Engineer: The target is a STAS/SEC14 domain-containing protein from an unclassified Sphingomonas.

Target sequence: MNGTFDIVVDADRDLVVMRLAGFFDADTLGRFLAARAVAARQLRCGPNRHLSLTDISAISIQAQDMVAAFGAVLADPSFRSRRLAFVVATSLARVQLRRALGRRIDHDVAFFTDHAAAMRWLLTADARQVAA

Starting antibody Fv, numbered sequentially along each chain: VH: EVQLQESGPSLVKPSQTLSLTCSVTGDSITDGYWSWIRKFPGNKLEYMGYILYDGDTYYHPSLKSRISITRDTSKNQYYLQLNSVTTEDTATYYCARNSFDYWGQGTSVTVSS VL: DIVLTQSPATLSVTPGDSVSLSCRASQSIYNFLHWYQQKSHESPRLLIKYASQSLSGIPSRFSGSGSGTDFTLSINSVETEDFGMYFCQQALFLPRTFGGGTKLEIK

Predicted structure:
Amino acid sequence: MNGTFDIVVDADRDLVVMRLAGFFDADTLGRFLAARAVAARQLRCGPNRHLSLTDISAISIQAQDMVAAFGAVLADPSFRSRRLAFVVATSLARVQLRRALGRRIDHDVAFFTDHAAAMRWLLTADARQVAA
Amino acid sequence: EVQLQESGPSLVKPSQTLSLTCSVTGDSITDGYWSWIRKFPGNKLEYMGYILYDGDTYYHPSLKSRISITRDTSKNQYYLQLNSVTTEDTATYYCARNSFDYWGQGTSVTVSS
Amino acid sequence: DIVLTQSPATLSVTPGDSVSLSCRASQSIYNFLHWYQQKSHESPRLLIKYASQSLSGIPSRFSGSGSGTDFTLSINSVETEDFGMYFCQQALFLPRTFGGGTKLEIK
């Protein structure tokens, strides 16, 4: 029932891959943020120069307050990546995520249903910037 | 060691523009985000806004019409400009890094005729 | 804006006393609450983050608890160096907001 997360750093590519699943409560979100901070220290690039892939294809629909909390987390400039790819399973999850990103949606965020496609976009865009 | 230091005038007349500088050493303002916070008489703290590592800004909605936060990356400095000040803008102004783990010493600004 | 209400406004104690300072949020901020200390003529100092996470270099007599809307900073056996102002700050929503502070003073 509680949410789960996994964070992997590929320091050679300045890449953080995160997977979030299930229902998040405040305790799980706090643990995720702490783990993300620890993982970010493995990056070799300066702050905010990393690539980020966030796979939420196994995430449950969250309560509205948790959606707002994720939005606030995404608005936090401390971990903002230079490019961010989301892997989502449903158009509903995409809609909730776009609402959470509201004022922040720009050319540096893209949505995918396929992990490999998301990874290709992140890595190709590193060589040359291409809109999705 | 990260250090932040505020500088600017201690006295500003009403209707004028308050301009402050935050000088940063031991870190680059092109990493993270950099904030202005003020403390009014009576110990009320107010978050004013930030400038990001890439130059984007956020401003408190109540200040948005008269605040500007800018930077000069070659000097590793960022700036506060507050237009059309009144006596209600009398406060100690702080600059702060990221989640406020480092603060400047603060600079006292009085707005009076 | 999220309103943080701190109580009491002033707390007068003798060194060696144990005290609790309260912070209440106008809506749930989960565990996104930080505590700061500010002594006279000094800048604020981060004491506790995320309601209860301790920090390197902060004496162990400081601890935090709570979640949602109700939060507490506890100081076990107050020392003379602890007198000053204490502020809570919510770190979930923009704009960031601060409580009105609690002054800890010698009785």
């Amino acid at each position: 029932m509680n949410g789960t997360f996994d964070i992997v750093v590929d320091a050679d590519r300045d890449l953080v891959v995160m997977r979030l699943a299930g229902f998040f409560d405040a305790d799980t979100l706090g643990r995720f943020l702490a783990a993300r901070a620890v993982a970010a220290r493995q990056l070799r690039c300066g702050p905010n120069r990393h690539l980020s892939l966030t796979d939420i294809s196994a995430i449950s629909i969250q309560a509205q307050d948790m959606v707002a909390a994720f939005g606030a987390v995404l608005a936090d400039p401390s971990f903002r990546s230079r490019r961010l790819a989301f892997v989502v399973a449903t158009s509903l999850a995409r809609v909730q995520l776009r609402r959470a990103l509201g004022r922040r949606i720009d050319h540096d965020v893209a949505f995918f249903t396929d992990h490999a496609a998301a990874m290709r976009w992140l890595l190709t865009a590193d060589a040359r910037q291409v809109a999705a | 060691e990260v250090q932040l230091q505020e500088s600017g005038p201690s006295l500003v007349k009403p209707s004028q523009t308050l301009s402050l500088t935050c000088s940063v050493t031991g870190d680059s303002i092109t990493d993270g985000y950099w904030s202005w916070i003020r403390k009014f008489p009576g110990n009320k703290l107010e978050y004013m806004g930030y400038i990001l590592y890439d130059g984007d800004t956020y401003y408190h909605p109540s200040l948005k019409s008269r605040i500007s936060i800018t930077r000069d990356t070659s000097k590793n400095q960022y700036y506060l400009q507050l237009n059309s000040v009144t006596t209600e803008d009398t406060a100690t102004y702080y600059c702060a890094r990221n989640s406020f783990d480092y603060w400047g010493q603060g600079t006292s600004v009085t707005v009076s005729s | 804006d999220i309103v943080l209400t701190q109580s009491p406004a002033t707390l007068s104690v003798t060194p060696g006393d144990s005290v609790s300072l309260s912070c209440r949020a106008s809506q749930s901020i989960y565990n996104f609450l930080h505590w700061y200390q500010q002594k006279s003529h000094e800048s604020p100092r981060l004491l506790i983050k995320y309601a209860s996470q301790s920090l390197s270099g902060i004496p162990s007599r400081f601890s935090g608890s709570g979640s949602g809307t109700d939060f507490t900073l506890s100081i076990n056996s107050v020392e003379t160096e602890d007198f000053g102002m204490y502020f809570c700050q919510q770190a979930l929503f923009l704009p960031r907001t601060f409580g009105g502070g609690t002054k800890l003073e010698i009785k």

Analyst: All structures and binding outcomes here are computed predictions rather than measurements.

Engineer: The first trial is VH S99→E, in CDR-H3, where the serine has no steady contact with the target. What happens?

Analyst: It is predicted to bind worse than the starting design, our reference. The variant cannot be placed reliably, so contacts offer no explanation.

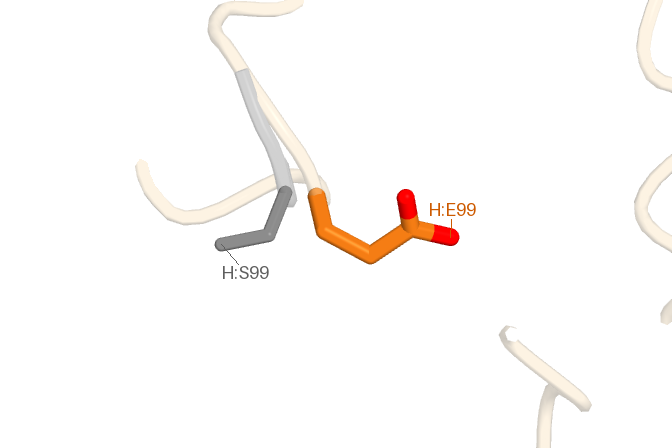
VH S99→E overlaid on the reference pose, with the old side chain gray and the new one orange; target residues, blue in these close-ups, are too distant to appear. Throughout, dashed lines are the polar contacts of just the one model drawn; the discussion ignores those that don't recur across predictions.

Engineer: What about VL N31→D? That CDR-L1 asparagine only grazes target G30.

Analyst: The calculation disfavors it, and the pose is uncertain. Target D27 lies one helical turn from G30, so the added negative charge may be repelled.

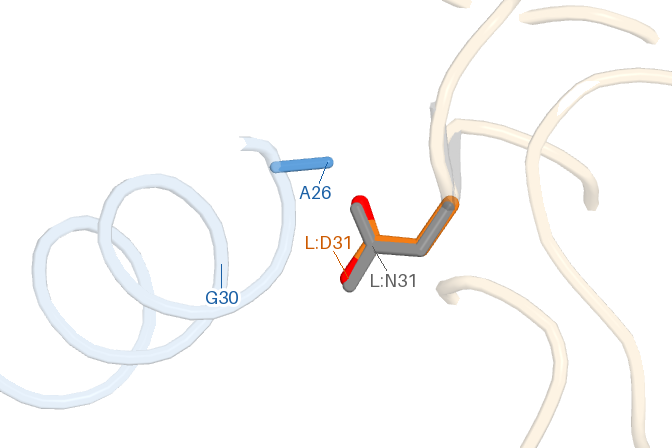
VL N31→D overlaid on the reference pose, near target A26 and G30.

Engineer: Next is VH L52→F + VL Y30→F. The CDR-H2 leucine rests on target P77. The CDR-L1 tyrosine lies against target A26, M66 and A69 and hydrogen-bonds to the backbone of D65.

Analyst: This pair is predicted to bind better and becomes the reference. VH F52 spans target N48, P77 and R80, while VL F30 gives up the hydrogen bond but adds target L29. Nearby, VH G32 switches its hydrogen bond from target N48 to the P47 backbone, VH Y53 shifts from target R80 to R49, and VH D56 gains a salt bridge to R80. Broader nonpolar contact probably helps, though neither mutation can be credited alone.

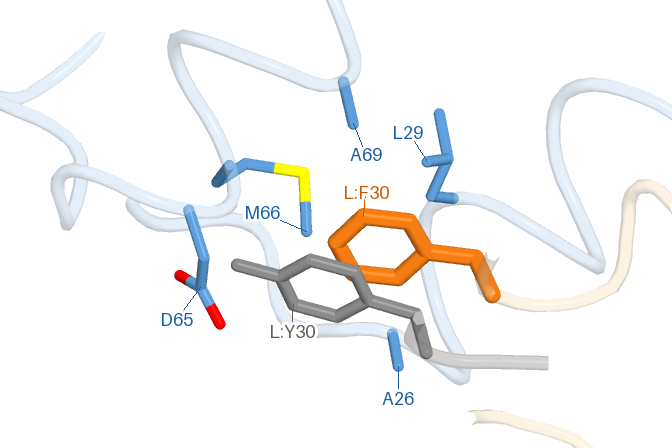
VL Y30→F among target A26, L29, D65, M66 and A69.

Engineer: How does VH S99→E + VL R96→K fare? The serine now brushes target S78, and the CDR-L3 arginine forms a salt bridge with target D76.

Analyst: The calculation favors it, so both mutations carry forward. VL K96 keeps the salt bridge, and VH E99 hydrogen-bonds to target S78. That bond is a plausible gain, yet the same glutamate was disfavored in the starting design. The difference could come from the lysine, the earlier phenylalanines, or both.

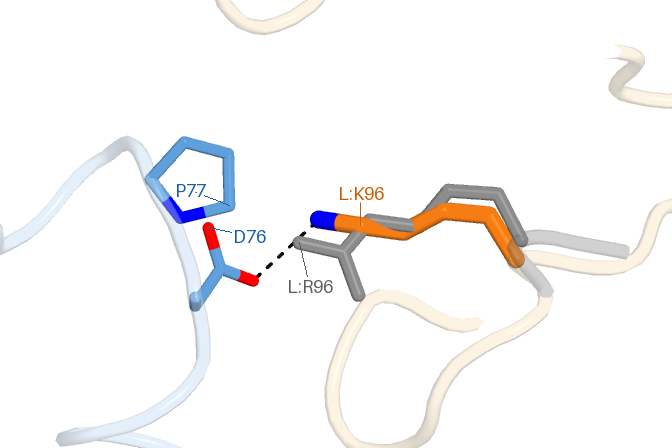
VL R96→K beside target D76 and P77.

Engineer: Now VH Y33→V + VL L92→N. The CDR-H1 tyrosine covers target P77 and S78 and hydrogen-bonds to S78. The CDR-L3 leucine contacts target A72.

Analyst: Predicted binding is far worse, with no dependable pose. Valine lacks the ring and hydroxyl, and asparagine brings a polar group to a nonpolar spot. Either could be responsible.

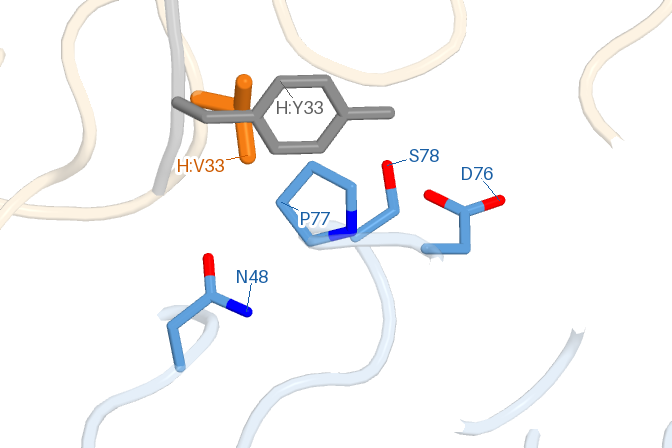
VH Y33→V with target N48, D76, P77 and S78.

Engineer: And VL A91→G, in CDR-L3, where the alanine has only marginal contact with target D76?

Analyst: It is disfavored. Glycine keeps that faint contact, but VH Y33 loses its hydrogen bond to target S78. Removing the methyl group may loosen the loop, although the contacts do not establish a cause.

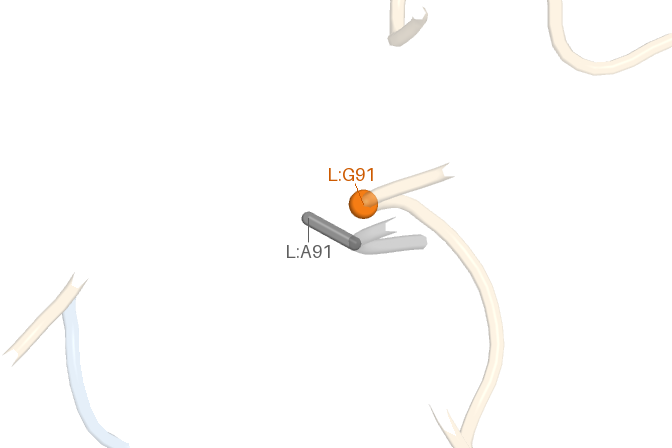
VL A91→G, with no target residue near enough to be drawn.

Engineer: What does VL N31→R do? The asparagine still just skims target G30.

Analyst: It is predicted to bind better, and the reference takes it on. The arginine lies against target G30 and forms a salt bridge with target D27. Since aspartate here was disfavored, the likely reading is that this acidic spot prefers a positive partner.

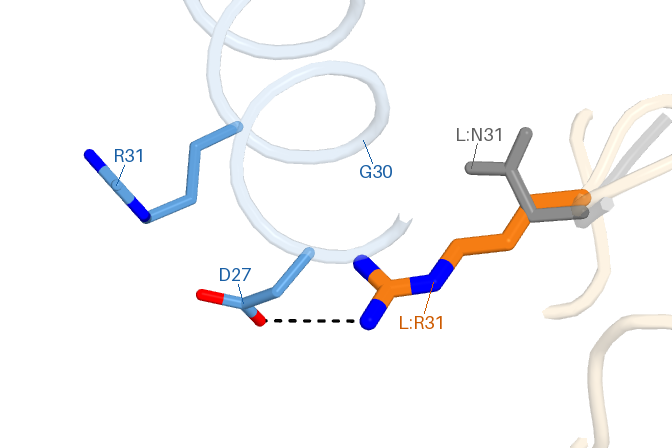
VL N31→R near the target's D27, G30 and R31.

Engineer: Consider VH D31→E + VH Y53→F. The CDR-H1 aspartate touches target G46, P47 and R49, with a salt bridge to R49. The CDR-H2 tyrosine contacts target N48 and R49 and hydrogen-bonds to the N48 backbone.

Analyst: The calculation strongly disfavors the pair. VH E31 has no lasting contact, and VH F53 retains only target N48. The hydrogen bonds from VH G32 and Y33 disappear, as does the VL R31 salt bridge. The hold on the target's G46–R49 loop seems to loosen, with effects across the interface.

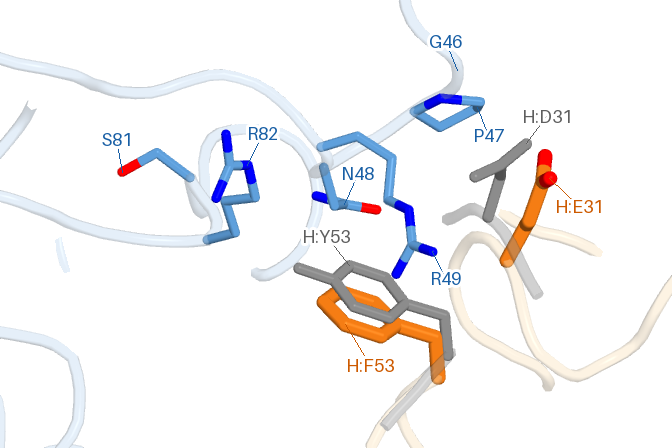
VH D31→E + VH Y53→F with target G46, P47, N48, R49, S81 and R82.

Engineer: What about VH Y53→F alone, removing the hydroxyl that bonds to the target N48 backbone?

Analyst: It is predicted to bind worse, though less severely than the pair. The ring still meets target N48 and R49, but its hydrogen bond is gone, along with the VL R31 salt bridge. This suggests that the hydroxyl matters and that VH D31→E added a penalty in the pair.

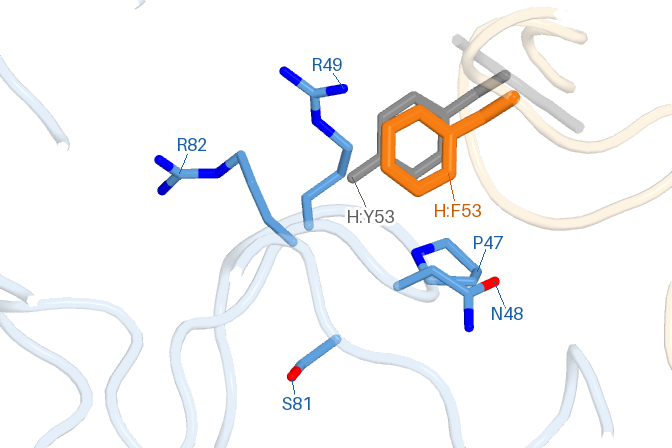
VH Y53→F with target P47, N48, R49, S81 and R82.

Engineer: Next, VH Y33→L + VH N98→R. The tyrosine sits on target P77 and S78, while the CDR-H3 asparagine just reaches target P47.

Analyst: The prediction is much worse, and no pose can be trusted. Leucine cannot supply the hydrogen bond to target S78, and arginine adds bulk and positive charge near a loop that carries target R49. Their effects cannot be separated.

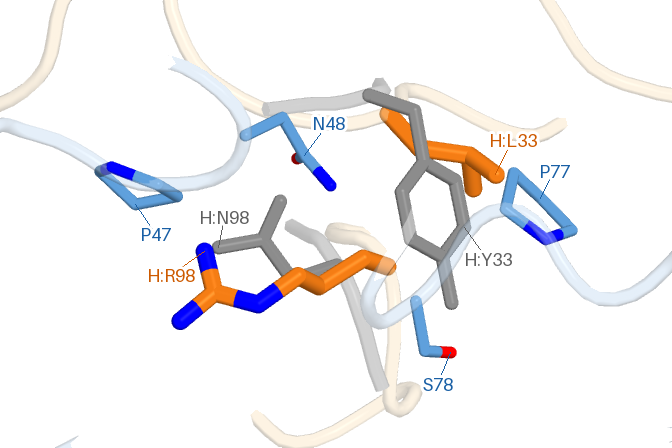
VH Y33→L + VH N98→R with target P47, N48, P77 and S78.

Engineer: How about VH D54→Y + VL Y50→V? The CDR-H2 aspartate forms a salt bridge with target R80, and the CDR-L2 tyrosine leans on target F79.

Analyst: This is heavily disfavored, with the placement unresolved. The pair removes both a charge partner and an aromatic contact, and either loss might account for it.

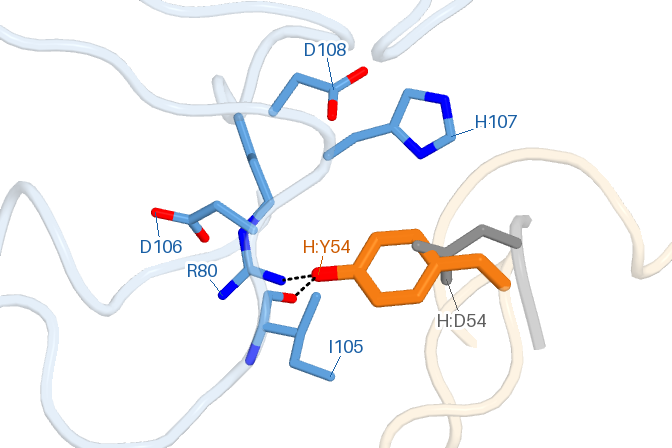
VH D54→Y with target R80, I105, D106, H107 and D108.

Engineer: Then VH Y33→W + VH F52→N. Both existing rings touch target P77, with the tyrosine also on S78 and the phenylalanine on N48 and R80.

Analyst: The variant is predicted to bind far worse and has no reliable pose. Aromatic faces pack well against proline, so asparagine may offer too little, while tryptophan may be too large. Every replacement of VH Y33 so far has had a companion mutation, so its importance remains an inference.

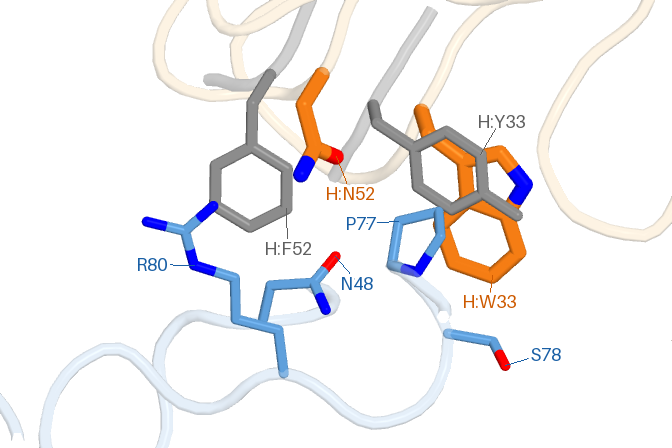
VH Y33→W + VH F52→N with target N48, P77, S78 and R80.

Engineer: What of VH T30→D + VL L92→V? The CDR-H1 threonine grazes target R49, and the leucine lies against target A69 and A72.

Analyst: The calculation disfavors it. VH D30 makes a backbone hydrogen bond to target R49, but VL V92 only brushes target A72, V73, D76 and F79. VL Y50 gains target A37 and VL Q53 bonds to target R41, while VH Y33 loses packing against target S78 and VL F30 loses target D65 and M66. The new contacts apparently do not make up for the looser packing.

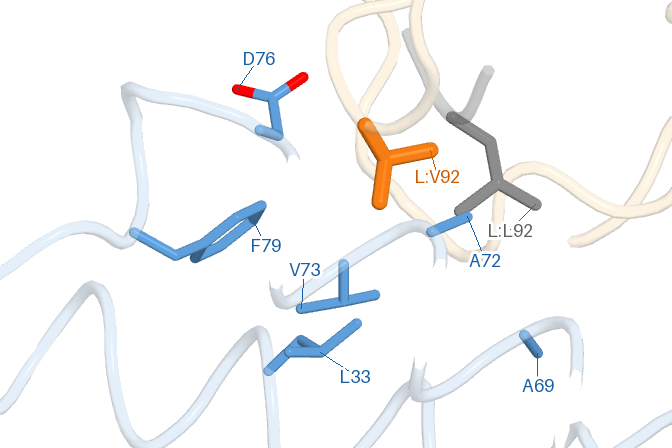
VL L92→V with target L33, A69, A72, V73, D76 and F79.

Engineer: And VH Y53→E + VL L92→I? The tyrosine holds target N48 and R49, and the leucine covers target A69 and A72.

Analyst: Predicted binding is much poorer, and the pose is uncertain. Glutamate could in principle pair with target R49, but it sacrifices the ring and hydroxyl. Isoleucine, like valine, branches close to the backbone and may fit less well than leucine. Either could be the cause.

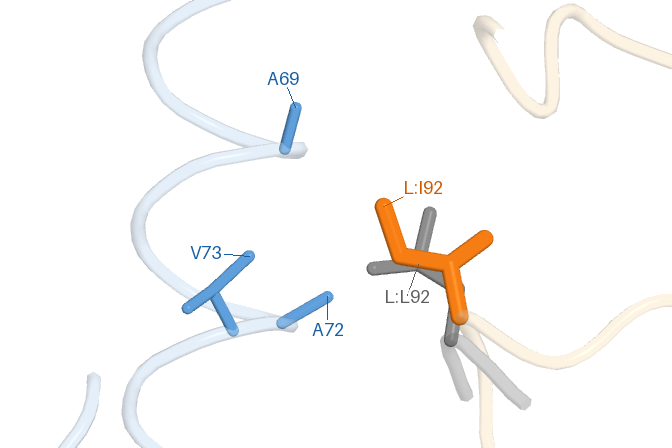
VL L92→I beside target A69, A72 and V73.

Engineer: Now VL F32→A. This CDR-L1 ring contacts target L33, V73 and F79.

Analyst: It is favored and becomes the reference. The alanine makes no steady contact, while VL L92 gains target V73 and VL F30 loses target D65. The ring may have crowded the interface, but the contacts explain the improvement only in part.

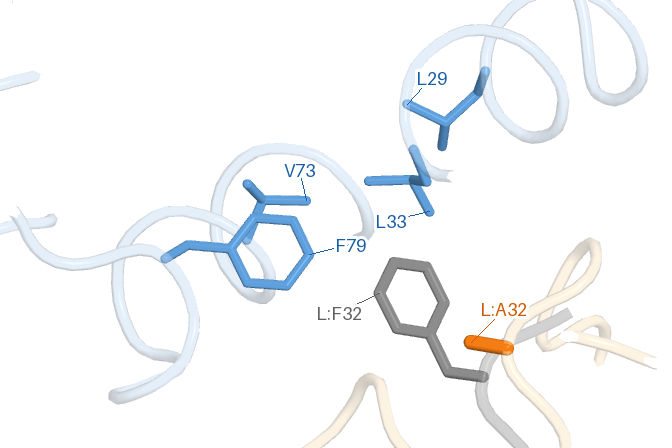
VL F32→A facing target L29, L33, V73 and F79.

Engineer: What happens with VH D31→N? The aspartate lies along target G46, P47 and R49, with its salt bridge to R49.

Analyst: It is predicted to bind about the same, so the reference stays. Asparagine keeps target G46 and R49 but loses P47 and the salt bridge. Given the earlier glutamate result, side-chain length seems to matter more here than charge.

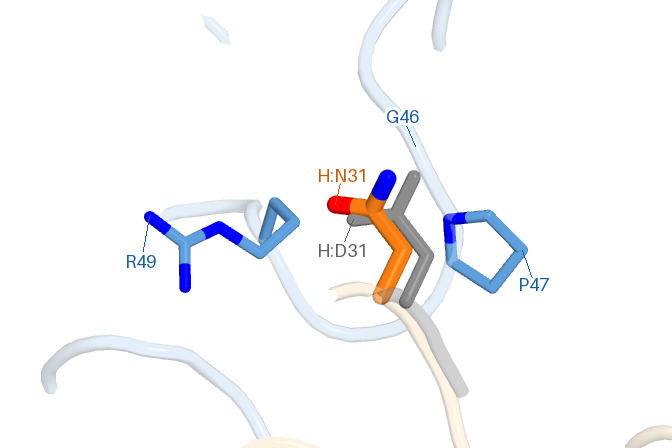
VH D31→N beside target G46, P47 and R49.

Engineer: And VL F93→I, where the CDR-L3 ring rests on target A72?

Analyst: The calculation is essentially indifferent, and the reference is kept. Isoleucine only skims target A72. VL L92 also loses that residue, VH D31 loses target P47, and VH Y33 loses its hydrogen bond. The contacts do not explain why this costs so little.

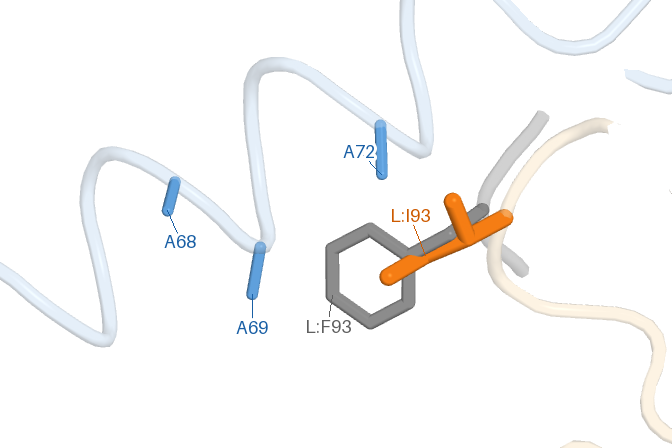
VL F93→I near target A68, A69 and A72.

Engineer: Which design comes out best overall?

Analyst: The one with VH L52→F + VH S99→E + VL Y30→F + VL N31→R + VL F32→A + VL R96→K. It is predicted to bind far better than the start, with a confidently modelled interface.

Its sequence is: VH: EVQLQESGPSLVKPSQTLSLTCSVTGDSITDGYWSWIRKFPGNKLEYMGYIFYDGDTYYHPSLKSRISITRDTSKNQYYLQLNSVTTEDTATYYCARNEFDYWGQGTSVTVSS VL: DIVLTQSPATLSVTPGDSVSLSCRASQSIFRALHWYQQKSHESPRLLIKYASQSLSGIPSRFSGSGSGTDFTLSINSVETEDFGMYFCQQALFLPKTFGGGTKLEIK

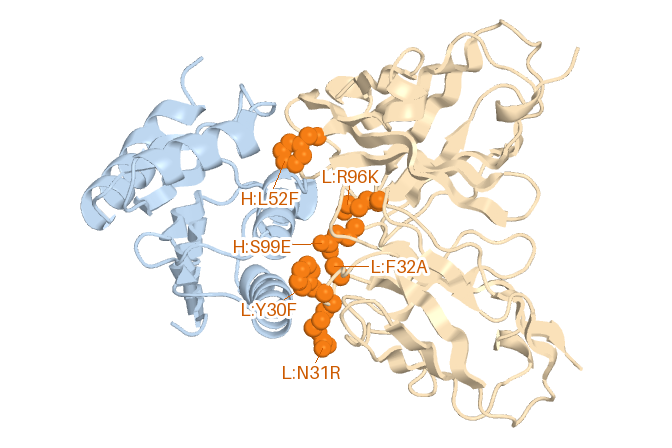
The whole final complex, with the target pale blue, the binder pale orange and side chains that differ from the start as orange spheres.

Engineer: So what does this target want from a binder?

Analyst: The predictions favor aromatic rings around target P77, supplied by VH Y33, Y50 and F52, with VH Y33 and E99 hydrogen-bonding to target S78. At the target's G46–R49 loop, they favor the hydroxyl of VH Y53, a backbone bond from VH G32, and a short aspartate or asparagine at VH 31. Charges are matched, with VH D54 and D56 at target R80 and VL K96 at target D76. Arginine is preferred at VL 31, although its salt bridge to target D27 is absent from the final model.

Against the target's helices, the favored design has nonpolar side chains of suitable size: VL F30 at target A26, L29 and A69, VL L92 at target A72 and V73, and a small alanine at VL 32. VL 93 accepts phenylalanine or isoleucine.

The predictions argue against aspartate at VL 31, glycine at VL 91, losing the VH Y53 hydroxyl and probably lengthening VH 31. Replacements of VH Y33, F52 or D54, or of VL Y50 or L92, also look risky, though that evidence comes only from paired mutations.